# Reshaping a nanobody against a HicA family toxin

The starting design is a 115-residue nanobody that sits against helices and neighbouring loops of its target, a bacterial HicA family toxin from a type II toxin-antitoxin system. All structures and binding effects here are computed predictions, not experimental measurements.

Target sequence: MSELPSVNPEACIKALQRAGFYVARQKGSHVQMRRDSPPPARTVPVPVSRKPLPRGTLRAILKLAGLTVEEFLELLK

Starting binder: QLQLVESGGGLVQAGGSMRLSCAASRNIADYTMGWHRQAPGKQRELVAKILFLYLRYADSVKGRFTISRDNTKNTVYLQMNSLKVEDTAVYYCAAREIGGALAYWGQGTQVTVSS

Backbone model:
Amino acid sequence: MSELPSVNPEACIKALQRAGFYVARQKGSHVQMRRDSPPPARTVPVPVSRKPLPRGTLRAILKLAGLTVEEFLELLK
Amino acid sequence: QLQLVESGGGLVQAGGSMRLSCAASRNIADYTMGWHRQAPGKQRELVAKILFLYLRYADSVKGRFTISRDNTKNTVYLQMNSLKVEDTAVYYCAAREIGGALAYWGQGTQVTVSS
């Protein structure tokens, strides 16, 4: 099975920005990432803490973003 | 089925420039687009790719080649400047579905750089 690395929220946000997402809103413990095109428009909440993202949370983020693990790993480089 | 057709290849002197085009049969916004090349006796290698805002280049072409795309024309470009004899190869356009595994390839266009 593909394995996700341990990823800090900052690195995840940067990778999403490379995938065309922008920070739409930051409030409290979450950053709302948004991409308006191509369709469908996507909104992805990213928890922001000093700890790396839990793997289940990261998997949910990638599903909402419409990205494979491999694409995400590319975007982290 | 996504069909890709390359054009713009040919013979060029070293130090010259050339622009390759890859026309897609449908909208490319949902694809990672890229260029690969295969020189005689060598394995096919990535030259450049574009995934949304992320651009990647082979070290050997950085600063000389630029990938771009025009989604309104369903076309991807490779601008090749300061060409070297070692850039001689068949260049292939490639597309991979974002979020998926399916990949599509063009038939290739020959680029020959003469000294």

Numbering runs sequentially along each chain and follows no antibody scheme.

The binder's second binding loop, CDR2, supplies most of the interface. Its Leu51 rests on target Glu71 and Leu75, Phe52 reaches target Ala19, and Tyr54 lies against target Arg18, Glu74 and Leu75. Binder Leu53 makes a backbone-to-backbone hydrogen bond with target Arg18, while binder Lys49 and Arg56 form salt bridges with target Glu74. In CDR1, Ala29 meets target Pro38, and in CDR3 the Gly99 backbone hydrogen-bonds to target Glu71.

Each step makes replacements in the best binder so far, called the reference, and is judged against it.

## Step 1: Leucine in place of Phe52

The variant with leucine in place of Phe52 should bind more tightly than the starting design, according to the prediction. Leucine keeps the ring's contacts with target Ala19, Arg35 and Pro38, although binder Leu53 stops packing against target Arg18. A smaller hydrophobic side chain may fit this patch more comfortably. Leu52 is carried forward.

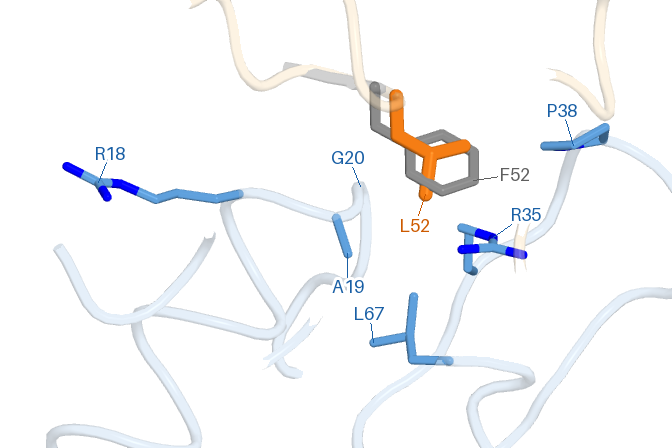
Leucine (orange) in place of Phe52 (gray), with target residues including Ala19, Arg35 and Pro38 in blue. In every panel, a dashed line is a polar contact in that particular model; the text counts only contacts that most of the models share.

## Step 2: Tryptophan in place of Tyr54

Tryptophan in place of Tyr54 is predicted to make binding far worse. In the reference, tyrosine lies against target Arg18, Glu74 and Leu75 and shares a backbone hydrogen bond with that arginine. The variant cannot be placed reliably on the target, perhaps because the double ring is too bulky. Tyrosine stays.

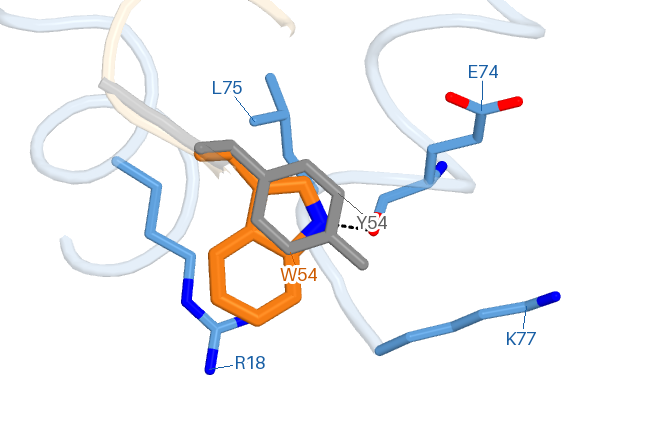
Tryptophan in place of Tyr54, with target Arg18, Glu74, Leu75 and Lys77.

## Step 3: Arginine in place of Thr32

With arginine in place of Thr32, the modelled binder performs far worse than the reference. Threonine only grazes target Glu71. Arginine could in principle pair with that acid, yet no dependable complex emerges, which suggests that a long, charged side chain is hard to accommodate here. The replacement is dropped.

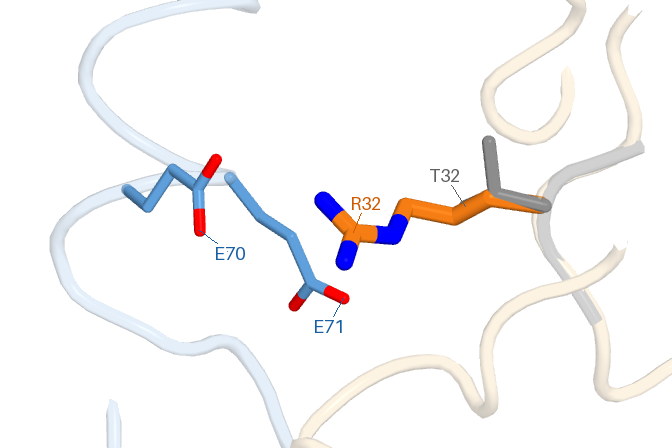
Arginine in place of Thr32, with target Glu70 and Glu71.

## Step 4: Proline in place of Leu51

Per the model, proline in place of Leu51 probably impairs recognition severely. Leucine covers target Glu71 and Leu75, whereas the variant has no convincing bound position. Proline has less reach and restricts the backbone, so it may both remove packing and distort CDR2. The reference is unchanged.

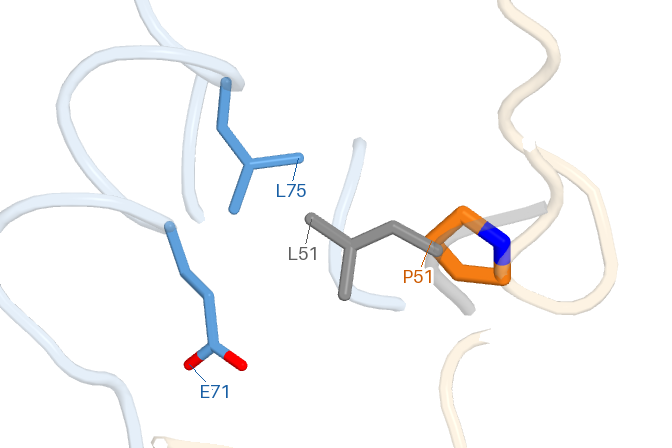
Proline in place of Leu51, laid onto the earlier design's pose, with target Glu71 and Leu75.

## Step 5: Histidine in place of Tyr54 and arginine in place of Glu97

With histidine in place of Tyr54 and arginine in place of Glu97, the binder is expected to hold the target more tightly than the reference does. Histidine gives up the contacts with target Arg18 but still lies against target Glu74 and Leu75, and it adds hydrogen bonds to that glutamate's side chain and backbone. Elsewhere, binder Asp30, Leu51 and Leu53 gain packing against target Pro38, Glu74 and Arg18, respectively.

Binder position 97 only brushes target Glu71 before and after, though a positive charge may suit that acidic neighbour better. Either replacement could account for the gain, since neither is tested alone. Both are carried forward.

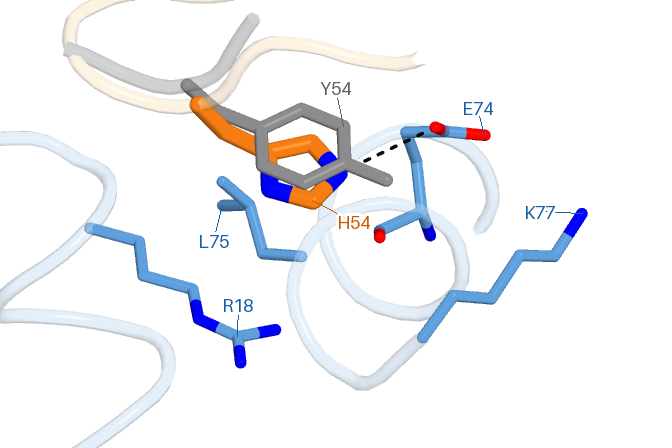
Histidine in place of Tyr54, with target Arg18, Glu74, Leu75 and Lys77.

## Step 6: Glutamine in place of Arg56

Glutamine in place of Arg56 makes little difference to predicted binding. Arginine packs against target Glu74 and forms a salt bridge with it, but also sits near the positive target Lys77. Glutamine hardly reaches the glutamate, and binder His54 loses its packing and side-chain hydrogen bond there too. Relief of charge repulsion may offset these losses. The reference keeps arginine.

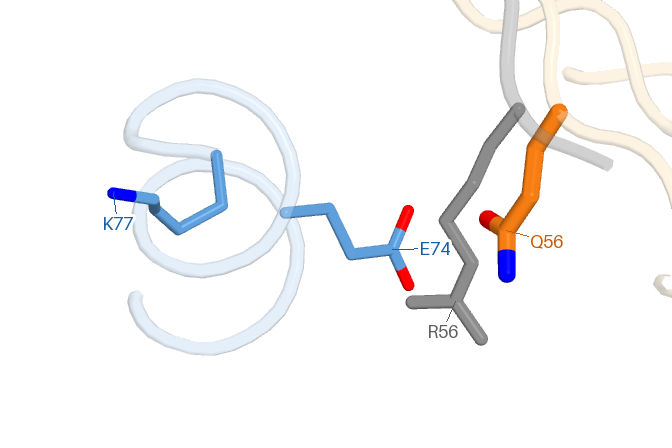
Glutamine in place of Arg56, with target Glu74 and Lys77.

## Step 7: Valine in place of Leu51

Against the target, the variant with valine in place of Leu51 is computed to perform far worse. Leucine now spans target Glu71, Glu74 and Leu75, and valine yields no trustworthy complex. Valine is also hydrophobic, but it is shorter and branches nearer the backbone, so reach and shape appear to matter. Leucine stays.

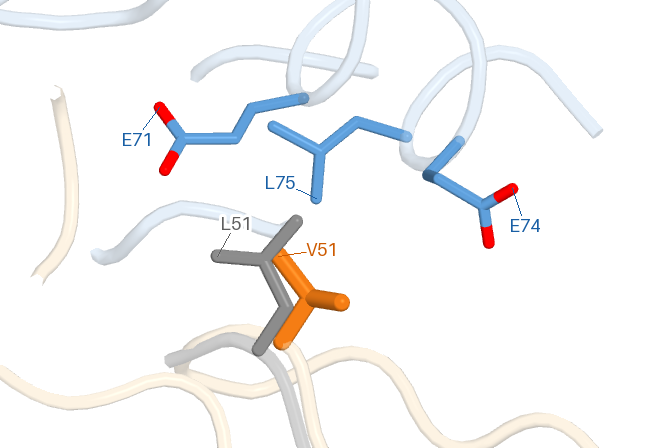
Valine in place of Leu51, with target Glu71, Glu74 and Leu75.

## Step 8: Valine in place of Asp30

Per the model, valine in place of Asp30 probably leaves recognition intact. Both side chains rest against target Pro38, suggesting that this contact needs no negative charge and gains little from a hydrophobic group. Aspartate is retained.

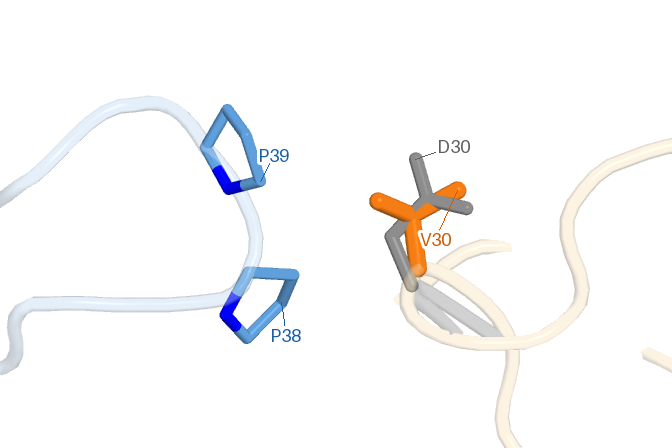
Valine in place of Asp30, with target Pro38 and Pro39.

## Step 9: Histidine in place of Leu51

The variant with histidine in place of Leu51 is expected to bind far less tightly than the reference. Leucine's fit against target Glu71, Glu74 and Leu75 gives way to an uncertain placement of the whole binder. A flat, polar ring seems a poor substitute for an aliphatic side chain on this part of the helix. The replacement is discarded.

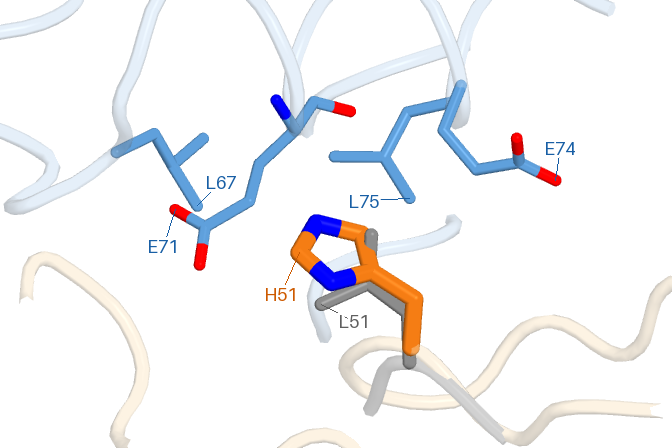
Histidine in place of Leu51, laid onto the earlier design's pose, with target Leu67, Glu71, Glu74 and Leu75.

## Step 10: Tyrosine in place of Ile98

Tyrosine in place of Ile98 makes predicted binding far worse. This CDR3 isoleucine only skims target Gly66, Leu67 and Glu71, yet with tyrosine the model finds no reliable arrangement. Light contact need not mean spare room, and the ring may crowd the interface or reshape the loop. Isoleucine stays.

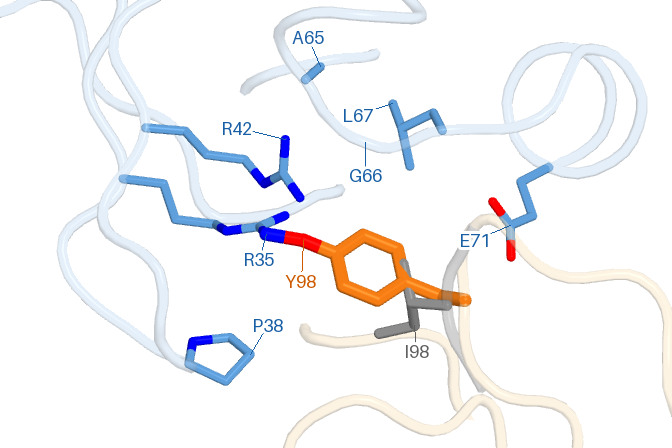
Tyrosine in place of Ile98, with target residues including Gly66, Leu67 and Glu71.

## Step 11: Phenylalanine in place of Met33

With phenylalanine in place of Met33, the modelled binder outperforms the reference. Neither residue makes lasting contact with the target, and binder Leu52 loses its packing against target Arg35, so the contacts do not explain the gain. An effect within the nanobody's own fold is possible. Phe33 is carried forward.

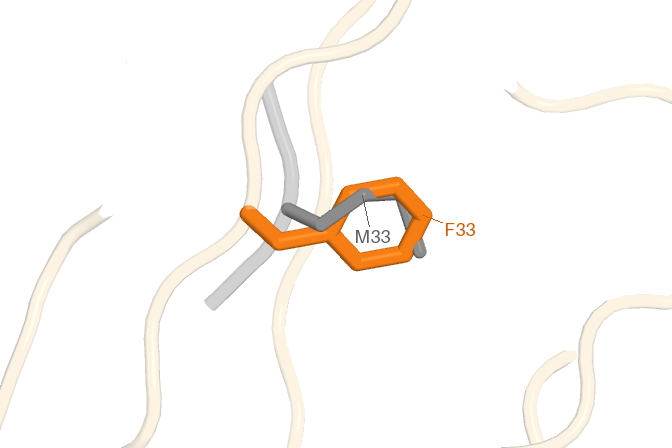
Phenylalanine in place of Met33, with no target residue close enough to draw.

## Step 12: Asparagine in place of Asp30

The model suggests that asparagine in place of Asp30 leaves recognition about the same. Asparagine keeps the contact with target Pro38 and adds a hydrogen bond to the backbone of target Pro39. Such a bond may bring little when it merely replaces one to water. The reference keeps aspartate.

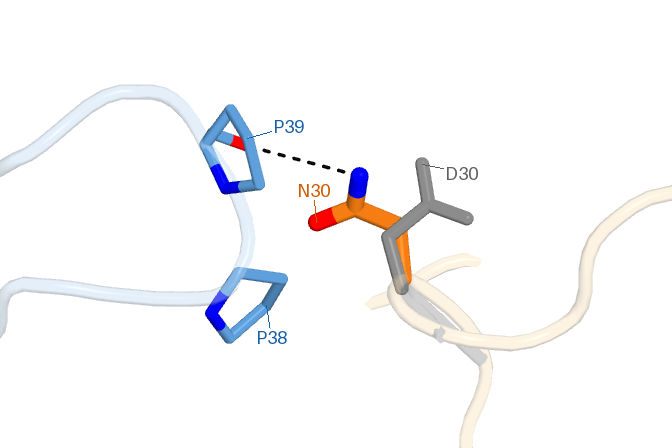
Asparagine in place of Asp30, with target Pro38 and Pro39.

## Step 13: Lysine in place of Ile98

The variant with lysine in place of Ile98 is predicted to bind much less tightly. The light contacts with target Gly66, Leu67 and Glu71 disappear, the binder sits differently, and lysine finds no steady partner on the target. The original arrangement may depend on a compact, nonpolar residue here. The replacement is dropped.

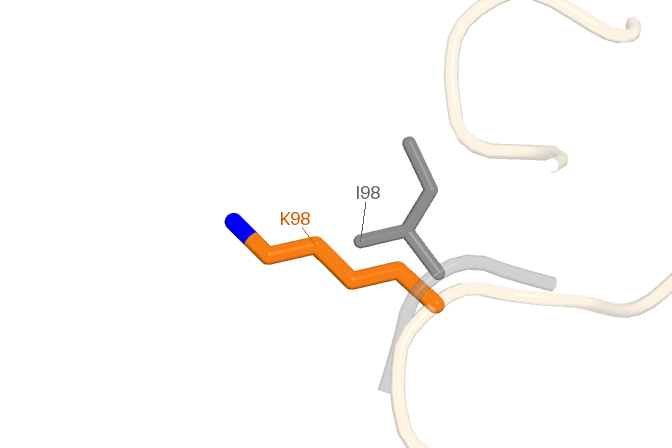
Lysine in place of Ile98, with the old binder laid onto the new pose and no target residue close enough to draw.

## Step 14: Serine in place of Thr32

Serine in place of Thr32 improves computed binding. Threonine has no persistent target contact in this reference, and serine makes none either, so the contacts leave the gain unexplained. Together with the arginine result, it suggests that a small side chain suits this position. Ser32 is carried forward.

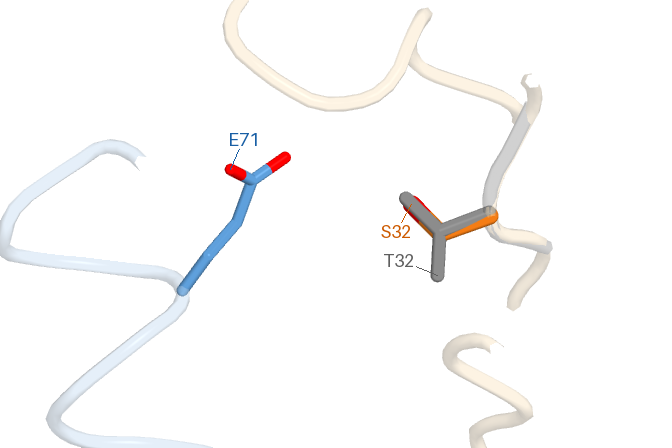
Serine in place of Thr32, with target Glu71.

## Step 15: Lysine in place of Ile98, alongside Ser32

Tried on the new reference, lysine in place of Ile98 again performs far worse in the model. The binder shifts, and isoleucine's glancing contacts with target Gly66, Leu67 and Glu71 are exchanged for a salt bridge from lysine to target Glu10. That charge pair apparently cannot make up for the lost arrangement. Isoleucine stays.

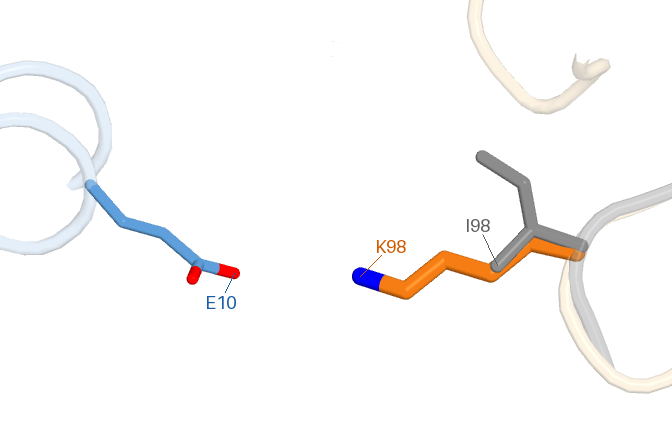
Lysine in place of Ile98, with target Glu10 and the old binder laid onto the new pose.

## Step 16: Threonine in place of Leu51

Per the model, threonine in place of Leu51 probably weakens recognition greatly. Where leucine lies across target Glu71, Glu74 and Leu75, threonine gives no well-defined complex. It has valine's short, branched shape and a polar hydroxyl, so it likely cannot supply the same packing. The reference stands.

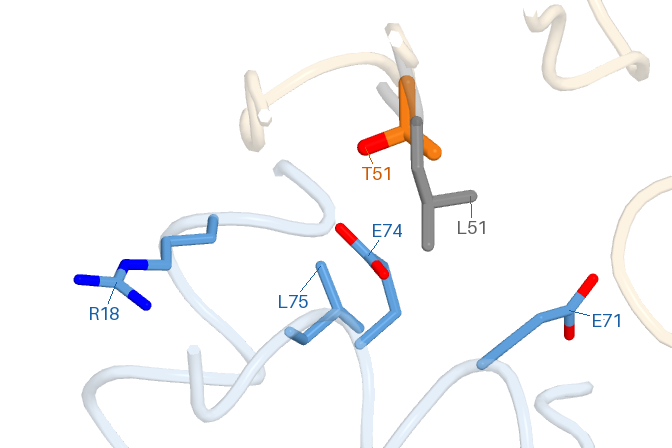
Threonine in place of Leu51, laid onto the earlier design's pose, with target Arg18, Glu71, Glu74 and Leu75.

## The resulting design

The best design is the one from step 14, carrying Ser32, Phe33, Leu52, His54 and Arg97. It is predicted to bind far better than the starting design, and its interface is modelled with confidence.

Final binder: QLQLVESGGGLVQAGGSMRLSCAASRNIADYSFGWHRQAPGKQRELVAKILLLHLRYADSVKGRFTISRDNTKNTVYLQMNSLKVEDTAVYYCAARRIGGALAYWGQGTQVTVSS

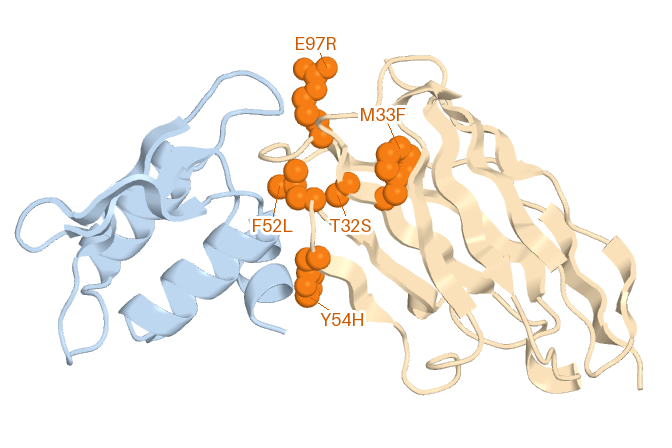
The final complex, with the target pale blue, the binder pale orange and side chains that differ from the start as orange spheres.

## What this target wants from a binder

The predictions favor an interface built on CDR2, set against the target helix that bears Glu71, Glu74 and Leu75. Binder position 51 calls for leucine, with proline, valine, histidine and threonine all faring far worse. Target Glu74 takes salt bridges from binder Lys49 and Arg56, although glutamine serves about as well at 56. It also takes hydrogen bonds from binder His54, which in the final design rests against target Arg18 and Leu75 too. His54 and Arg97 are favored as a pair, their separate contributions unknown.

Beside this, leucine is preferred to phenylalanine at binder position 52, against target Ala19 and Pro38. The backbone hydrogen bonds from binder Leu53 to target Arg18 and from binder Gly99 to target Glu71 appear in both the starting and final designs. Binder position 30 accepts aspartate, valine or asparagine about equally, while Ser32 and Phe33 are favored without steady target contact.

The predictions argue against tryptophan at binder position 54, arginine at 32, and tyrosine or lysine at 98, where the compact, hydrophobic isoleucine is worth keeping despite its light contact with the target.